# Mutating a minibinder against dephospho-CoA kinase

An arginine on a helix of dephospho-CoA kinase from Bacteroidota met three side chains of a 63-residue minibinder: a glutamine, an aspartate and a tyrosine. Around it, the target offered a mixture of charged groups and hydrophobic patches.

Target sequence: MKEIVCLTGGMGSGKSTVARLLLEEGFAVYNSDDRAKALMLEPAVREEVETIFGSSAYAEDGSLNRSFLSKQIFSNPNRKVQLEAIIHPAVRTDFNLWLEQAKGKVVFKESALSIELGDPTCHSILVVHCPENIRIQRIKNRNPEWSIEEISVRLASQLTDEQRLTSGAQLLDNSSTLAALKVSLHQALTKWI

Starting binder: MDEEDIQDLAYRAYKLVKKGMSPEDAIATILETARREHPLFTPEDRRVLDAAMRRMFERLAQR

The two are predicted to dock like this:
């Protein structure tokens, strides 16, 4: 049975950088948020959704018509159950198939909300840490249209590093250079090998 | 519901308060908005979003 290490951290902490380094080292990495979004658009899932809700469930550009679906399920609890019956098994099957095909005794699951949601698949949690002042600058560089006020407000909505650590998670420091991060990551990985 | 959705909704609650709404009313408004905009909005999503908004307002009040 594979050990599942869940990778988490606040916005701007560098979770994606750690995920990329893990892939470069040959580890399997699953991004649960990206996969859930993609599955709603895959032909087999889309066909099931359209069978229940009609072609209006999707916009002309192929994206999900969230407003339409929300209206359908708001007024009819049976519609919500029908949608869930399509999506929940698809997500579970996707992860299990990926897990069966993934190489190695340890795999990584990238999930920003793993602590908040209490993801039962996580055997261990790795928290990517970066001081708030550095995170703010990184976020500003990626989102130049956002004011510092908006960035600060968005960060205020997240768990603090202290709250993440009180969950028993292990810290991975990303406050310095990429080279230092690589060293710290390799050190952390020996704990799970 | 992903982390970006949570952050966006929390920021929208903040903007409502900046326009004069109480934090409690803003939270209630955004929880209902999330339910309407996200067809797979679970009780767990509601709990996480509610906590995120309250955490945001508590921290901002301390500044």
């Amino acid at each position: 049975m594979k050990e599942i290490v869940c990778l988490t951290g606040g916005m701007g902490s560098g979770k994606s950088t750690v995920a990329r380094l893990l892939l470069e080292e040959g580890f399997a990495v699953y991004n649960s948020d990206d996969r859930a979004k993609a599955l709603m658009l895959e032909p087999a899932v889309r066909e099931e959704v359209e069978t229940i809700f009609g072609s209006s469930a999707y916009a002309e550009d192929g994206s999900l018509n969230r407003s339409f679906l929300s209206k359908q399920i708001f007024s009819n609890p049976n519609r919500k159950v029908q949608l869930e019956a399509i999506i929940h098994p698809a997500v579970r099957t996707d992860f299990n198939l990926w897990l069966e095909q993934a190489k190695g005794k340890v795999v990584f699951k990238e999930s920003a909300l793993s602590i908040e949601l209490g993801d039962p698949t996580c055997h261990s949690i790795l928290v990517v840490h970066c001081p708030e002042n550095i995170r703010i600058q990184r976020i500003k560089n990626r989102n130049p249209e956002w004011s510092i006020e908006e960035i600060s407000v968005r960060l205020a909505s997240q768990l603090t590093d202290e709250q993440r650590l009180t969950s028993g998670a292990q810290l991975l420091d990303n406050s310095s250079t990429l080279a230092a991060l690589k060293v710290s990551l390799h050190q952390a990985l020996t704990k799970w090998i | 519901m992903d982390e970006e959705d949570i952050q966006d909704l929390a920021y929208r609650a903040y903007k409502l308060v900046k326009k004069g709404m109480s934090p409690e009313d803003a939270i209630a408004t955004i929880l209902e908005t999330a339910r309407r905009e996200h067809p797979l909005f679970t009780p767990e999503d509601r709990r996480v979003l509610d906590a995120a908004m309250r955490r945001m307002f508590e921290r901002l009040a301390q500044r």

Binding was never measured, and every structure and effect described here is a computed prediction. Each mutant of the binder was compared with the template, meaning the best design up to that point.

## Y14H and P39W

Binder Tyr14, in the first helix, hydrogen-bonded to target Glu149 and lay against it and Val153, while the binder's loop residue Pro39 touched target Leu69. The double mutant scored level with the template and was not kept. His14 retained only the valine contact, whereas Trp39 reached target Met40, Leu83 and Ile87. A loss at one site may have offset a gain at the other.

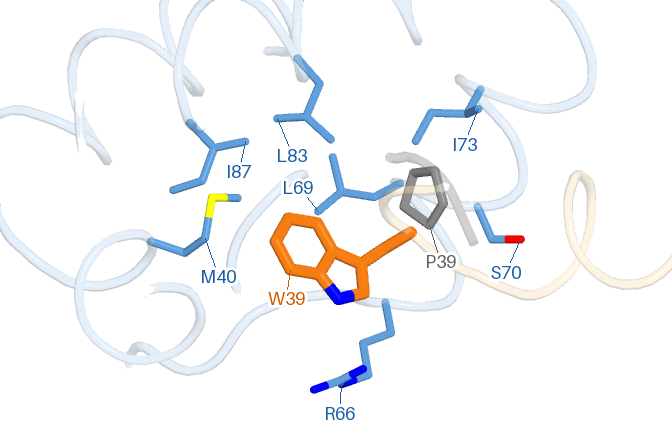
P39W near target Met40, Leu69, Leu83 and Ile87, with the old side chain gray, the new one orange and target residues blue. Throughout, dashed lines are the polar contacts of just the one model drawn; some don't hold up in repeat predictions, and the text doesn't count them.

## M56S

Met56, in the binder's third helix, rested on target Val153, Ala156 and Ser157 and shared a backbone hydrogen bond with Ala156. Serine was predicted to diminish binding sharply. The hydrogen bond and two neighbors remained, but Val153 was out of reach, suggesting that methionine's long nonpolar chain mattered for covering it.

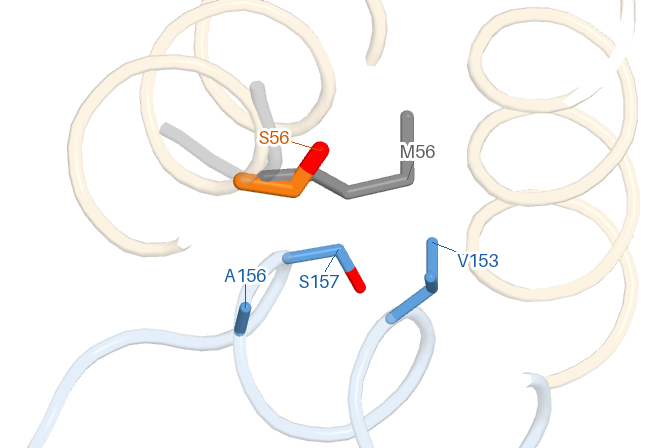
M56S beside target Val153, Ala156 and Ser157.

## A10K and F41L

Binder Ala10, in the first helix, grazed target Ser157, and the binder's loop residue Phe41 brushed target Lys80. The predicted effect of replacing both was strongly negative. No reliable binding arrangement emerged, so neither mutation could be singled out, although lysine may have been too long for the space alanine occupied.

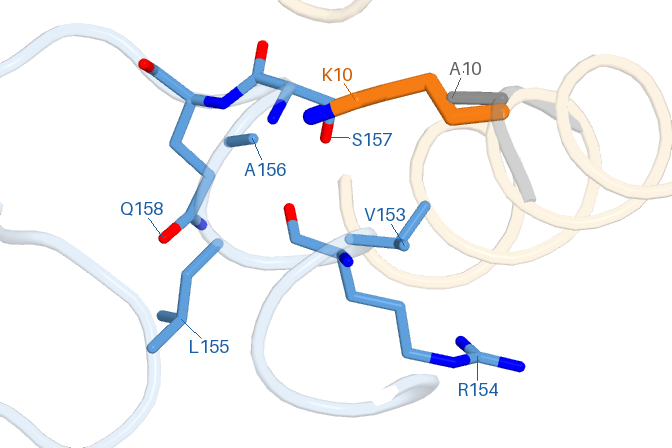
A10K overlaid on the template's pose, near target residues Val153 through Gln158.

## Q7T and K19E

Both positions lay in the binder's first helix, where Gln7 contacted target Met11 and Arg154, and Lys19 had no lasting partner. The modelled interface improved, and this mutant became the template. Thr7 kept both contacts and added target Gln158, while Glu19 stayed unengaged. That pointed to threonine as the likelier contributor, though this pair alone could not establish it.

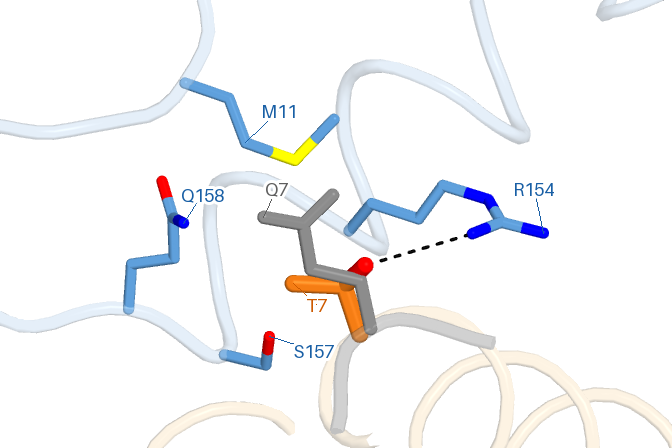
Q7T among target Met11, Arg154, Ser157 and Gln158.

## L40W

Leu40, in the binder's loop, nestled against target Leu83 and Ile87. The tryptophan mutant scored below the template. Its ring reached target Met40 and Leu64 and kept Leu83, but gave up Ile87, and binder Thr7 lost target Met11. The bulkier side chain probably fitted this hydrophobic patch less well and shifted the binder.

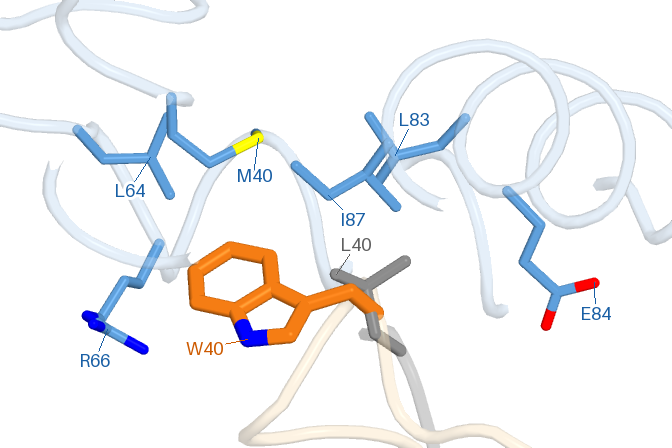
L40W with target Met40, Leu64, Leu83 and Ile87.

## Y14A and P39K

This mutant replaced binder Tyr14, the partner of target Glu149 and Val153, and binder Pro39, which lay on target Leu69. The modelled interface deteriorated badly. Ala14 scarcely reached the valine, and Lys39 found no stable partner. Salt bridges from binder Asp2 and Glu3 to target Lys37 and Lys15, respectively, also broke, although Glu3 gained target Arg164. Unlike histidine and tryptophan earlier, these replacements preserved little packing at either site, which may explain the difference.

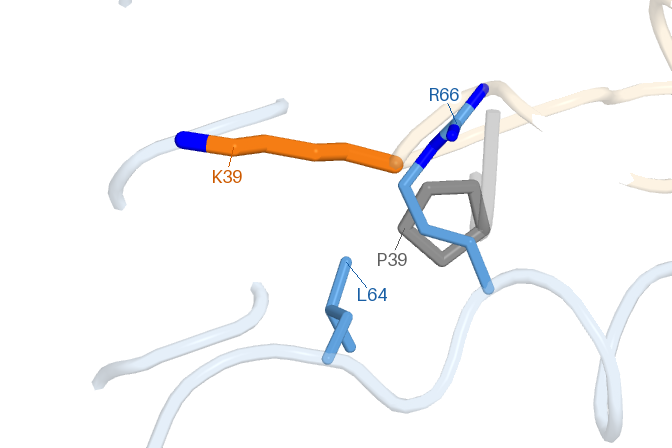
P39K near target Leu64 and Arg66, with the old binder overlaid on the new pose.

## T7Q

Binder Thr7 touched target Met11, Arg154 and Gln158. Restoring glutamine, with binder Glu19 still in place, was predicted to diminish binding greatly. The Gln158 contact vanished, binder Glu3 lost its salt bridge to target Lys15, and binder Tyr11 left target Arg154. This reversal isolated position 7 and supported crediting threonine for the earlier gain, perhaps through its contact with Gln158.

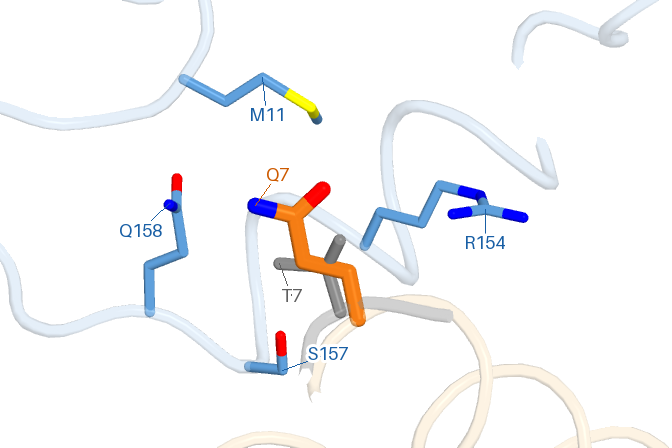
T7Q beside target Met11, Arg154, Ser157 and Gln158.

## Y14W and M56K

Binder Tyr14 and Met56 shared target Val153, with the tyrosine also engaging target Glu149 and the methionine target Ala156 and Ser157. The mutant scored far below the template and had no dependable pose. A charged group where methionine had covered nonpolar surface was a plausible cause, but the larger ring at position 14 could also have contributed.

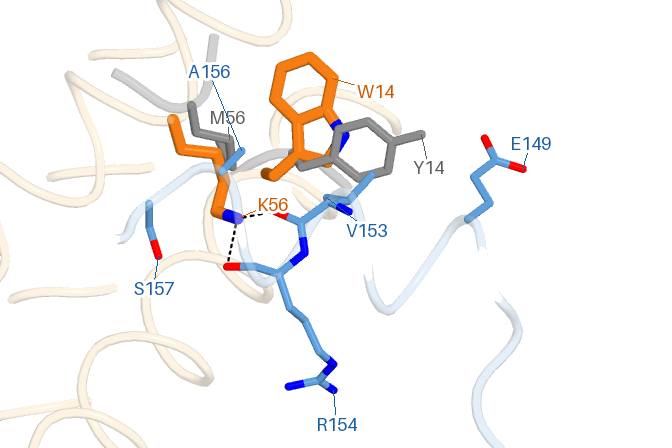
M56K and Y14W around target Glu149, Val153, Ala156 and Ser157.

## E44F

Glu44, in the binder's third helix, made only glancing contact with target Leu117. Phenylalanine had a negative predicted effect. It did settle onto the leucine, but binder Glu3 traded target Lys15 for Arg164, and binder Asp2 came close to the like-charged target Asp33. These distant changes may have outweighed the local hydrophobic gain.

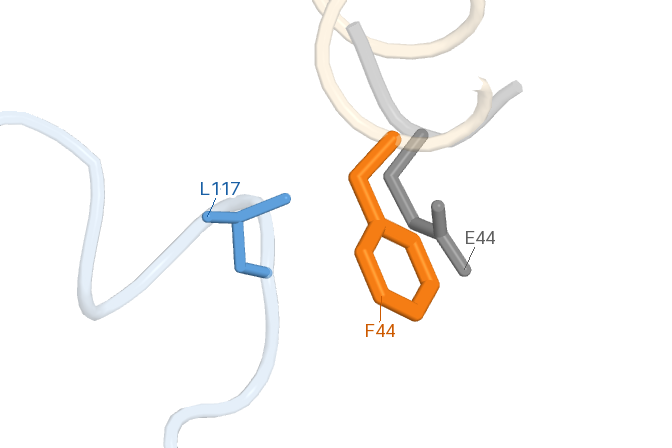
E44F next to target Leu117.

## T7Y and R35E

Binder Thr7 lay against target Met11, Arg154 and Gln158, while Arg35, in the binder's second helix, leaned on target Phe74. Predicted binding was essentially unchanged, and the template stayed. Tyr7 contacted target Ser157 and Gln158, and Glu35 only skimmed target Lys80. Position 7 could apparently accommodate a large residue, and tyrosine shared with threonine the Gln158 contact that glutamine lacked, though the second mutation blurred the comparison.

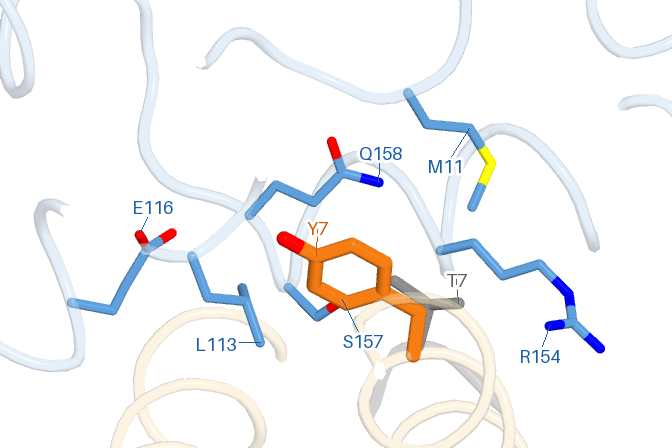
T7Y with target Met11, Arg154, Ser157 and Gln158.

## M53L

Met53, in the binder's third helix, had no persistent contact with the target. Leucine was predicted to boost binding, and the mutant became the template. Leu53 found no target partner either, and binder Tyr11 lost its packing against target Arg154, so the contacts did not explain the gain. Better packing within the binder was one possibility.

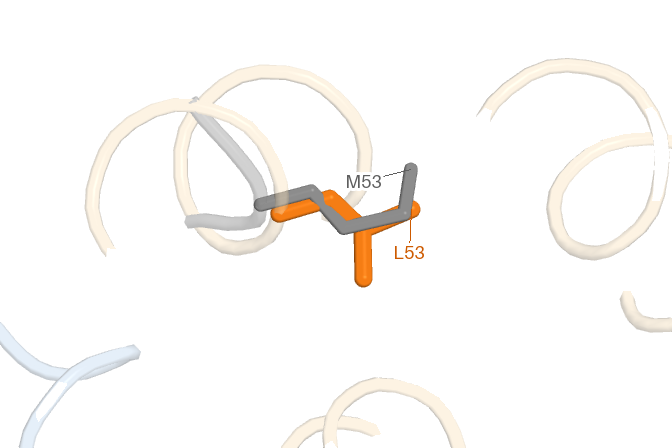
M53L, with no target residue close enough to be drawn.

## A52R

Ala52, also in the binder's third helix, sat against target Ser157. With arginine there, the modelled interface deteriorated. Arg52 formed a salt bridge with target Glu116 but left Ser157, and binder Glu3 lost target Met11, Lys15 and Ala112. The long side chain seemed to win its charge pair at the expense of the first helix's fit.

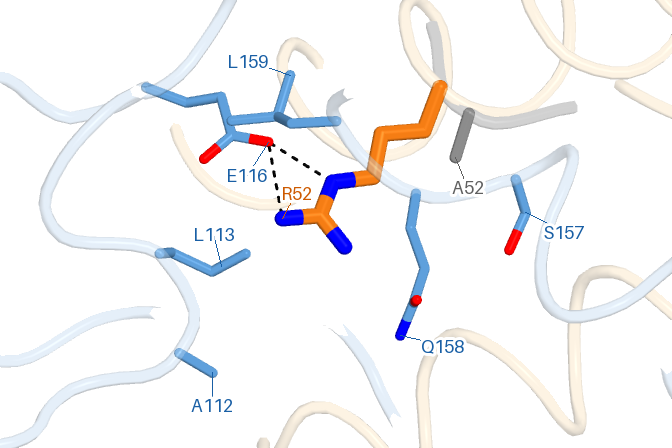
A52R near target Ala112, Glu116 and Ser157.

## R63H

The binder's last residue, Arg63, lightly brushed target Ser152 and Ala156. Histidine scored about the same as the template and was not retained. It made no steady contact, suggesting that the arginine had contributed little.

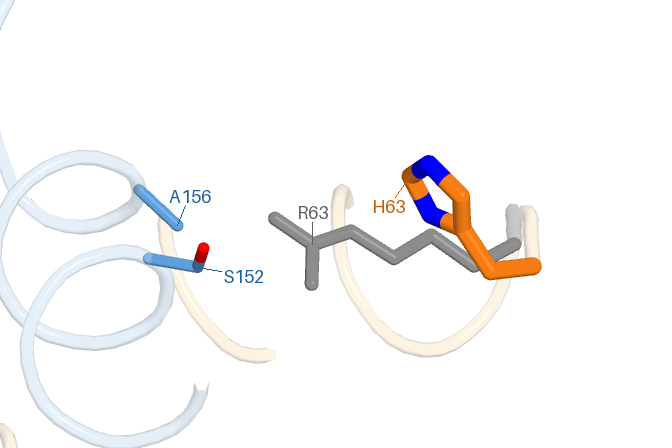
R63H near target Ser152 and Ala156.

## R63I

Isoleucine next replaced binder Arg63 and its faint contacts with target Ser152 and Ala156. The predicted effect was neutral, leaving the template in place. Ile63 also failed to engage the target, as might be expected at a loosely held chain end.

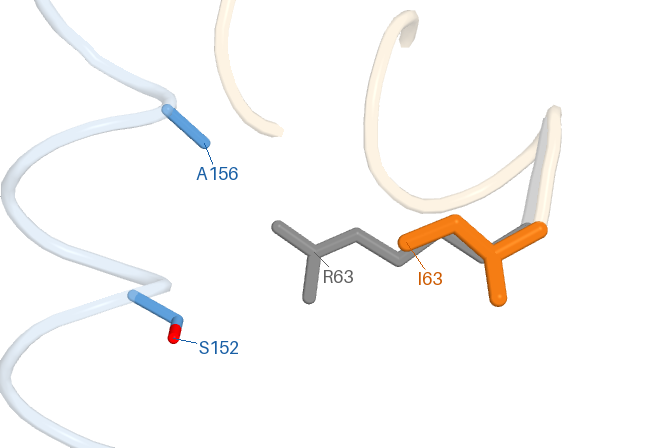
R63I near target Ser152 and Ala156.

## R36V and T42S

Arg36, in the binder's second helix, hydrogen-bonded through its backbone to target Ser70, while the binder's loop residue Thr42 just reached target Lys80. The mutant scored above the template and replaced it. Val36 kept the backbone bond and Ser42 the faint contact, so the contacts offered no explanation, and neither mutation could be credited alone.

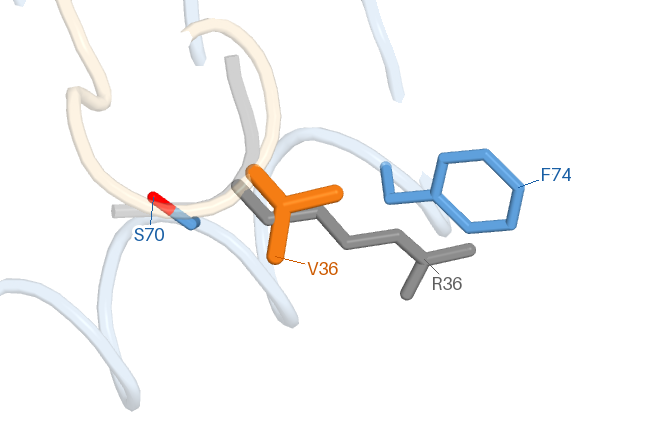
R36V beside target Ser70 and Phe74.

## The resulting design

The best design carried Q7T, K19E, R36V, T42S and M53L. It scored far above the starting binder, and its interface was predicted with confidence.

Final binder: MDEEDITDLAYRAYKLVKEGMSPEDAIATILETARVEHPLFSPEDRRVLDAALRRMFERLAQR

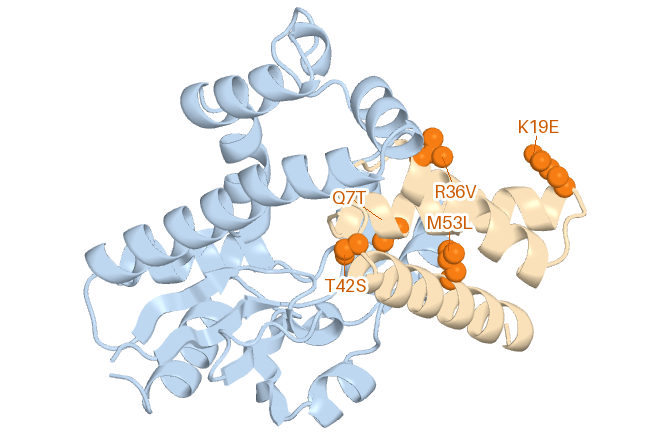
The whole final complex, with the target pale blue, the binder pale orange and side chains that differ from the start as orange spheres.

## What the predictions favored

Along the binder's first helix, the predictions favored acidic residues facing the target's basic ones: Asp2 with Lys37, Glu3 with Lys15, and Asp8 with Arg154. Every mutant seen to lose the Lys15 bridge scored below its template, although that did not prove cause. Position 7 did better with threonine than glutamine, and the final Thr7 touched target Gln158 and hydrogen-bonded to target Arg154.

Hydrophobic coverage was the other theme. Target Val153 was covered by binder Met56 and the rings of binder Tyr11 and Tyr14, while target Leu83 and Ile87 suited leucine at binder position 40. Binder Arg47, Arg55 and Arg59 added hydrogen bonds to the target's backbone. Leucine was preferred at binder position 53 despite lying off the interface, and position 63 was indifferent to the residues tried.

The predictions argued against shrinking binder Met56 to a polar residue, removing the packing at positions 14 and 39 together, or adding bulk at positions 40, 44 and 52, where new local contacts came with losses elsewhere.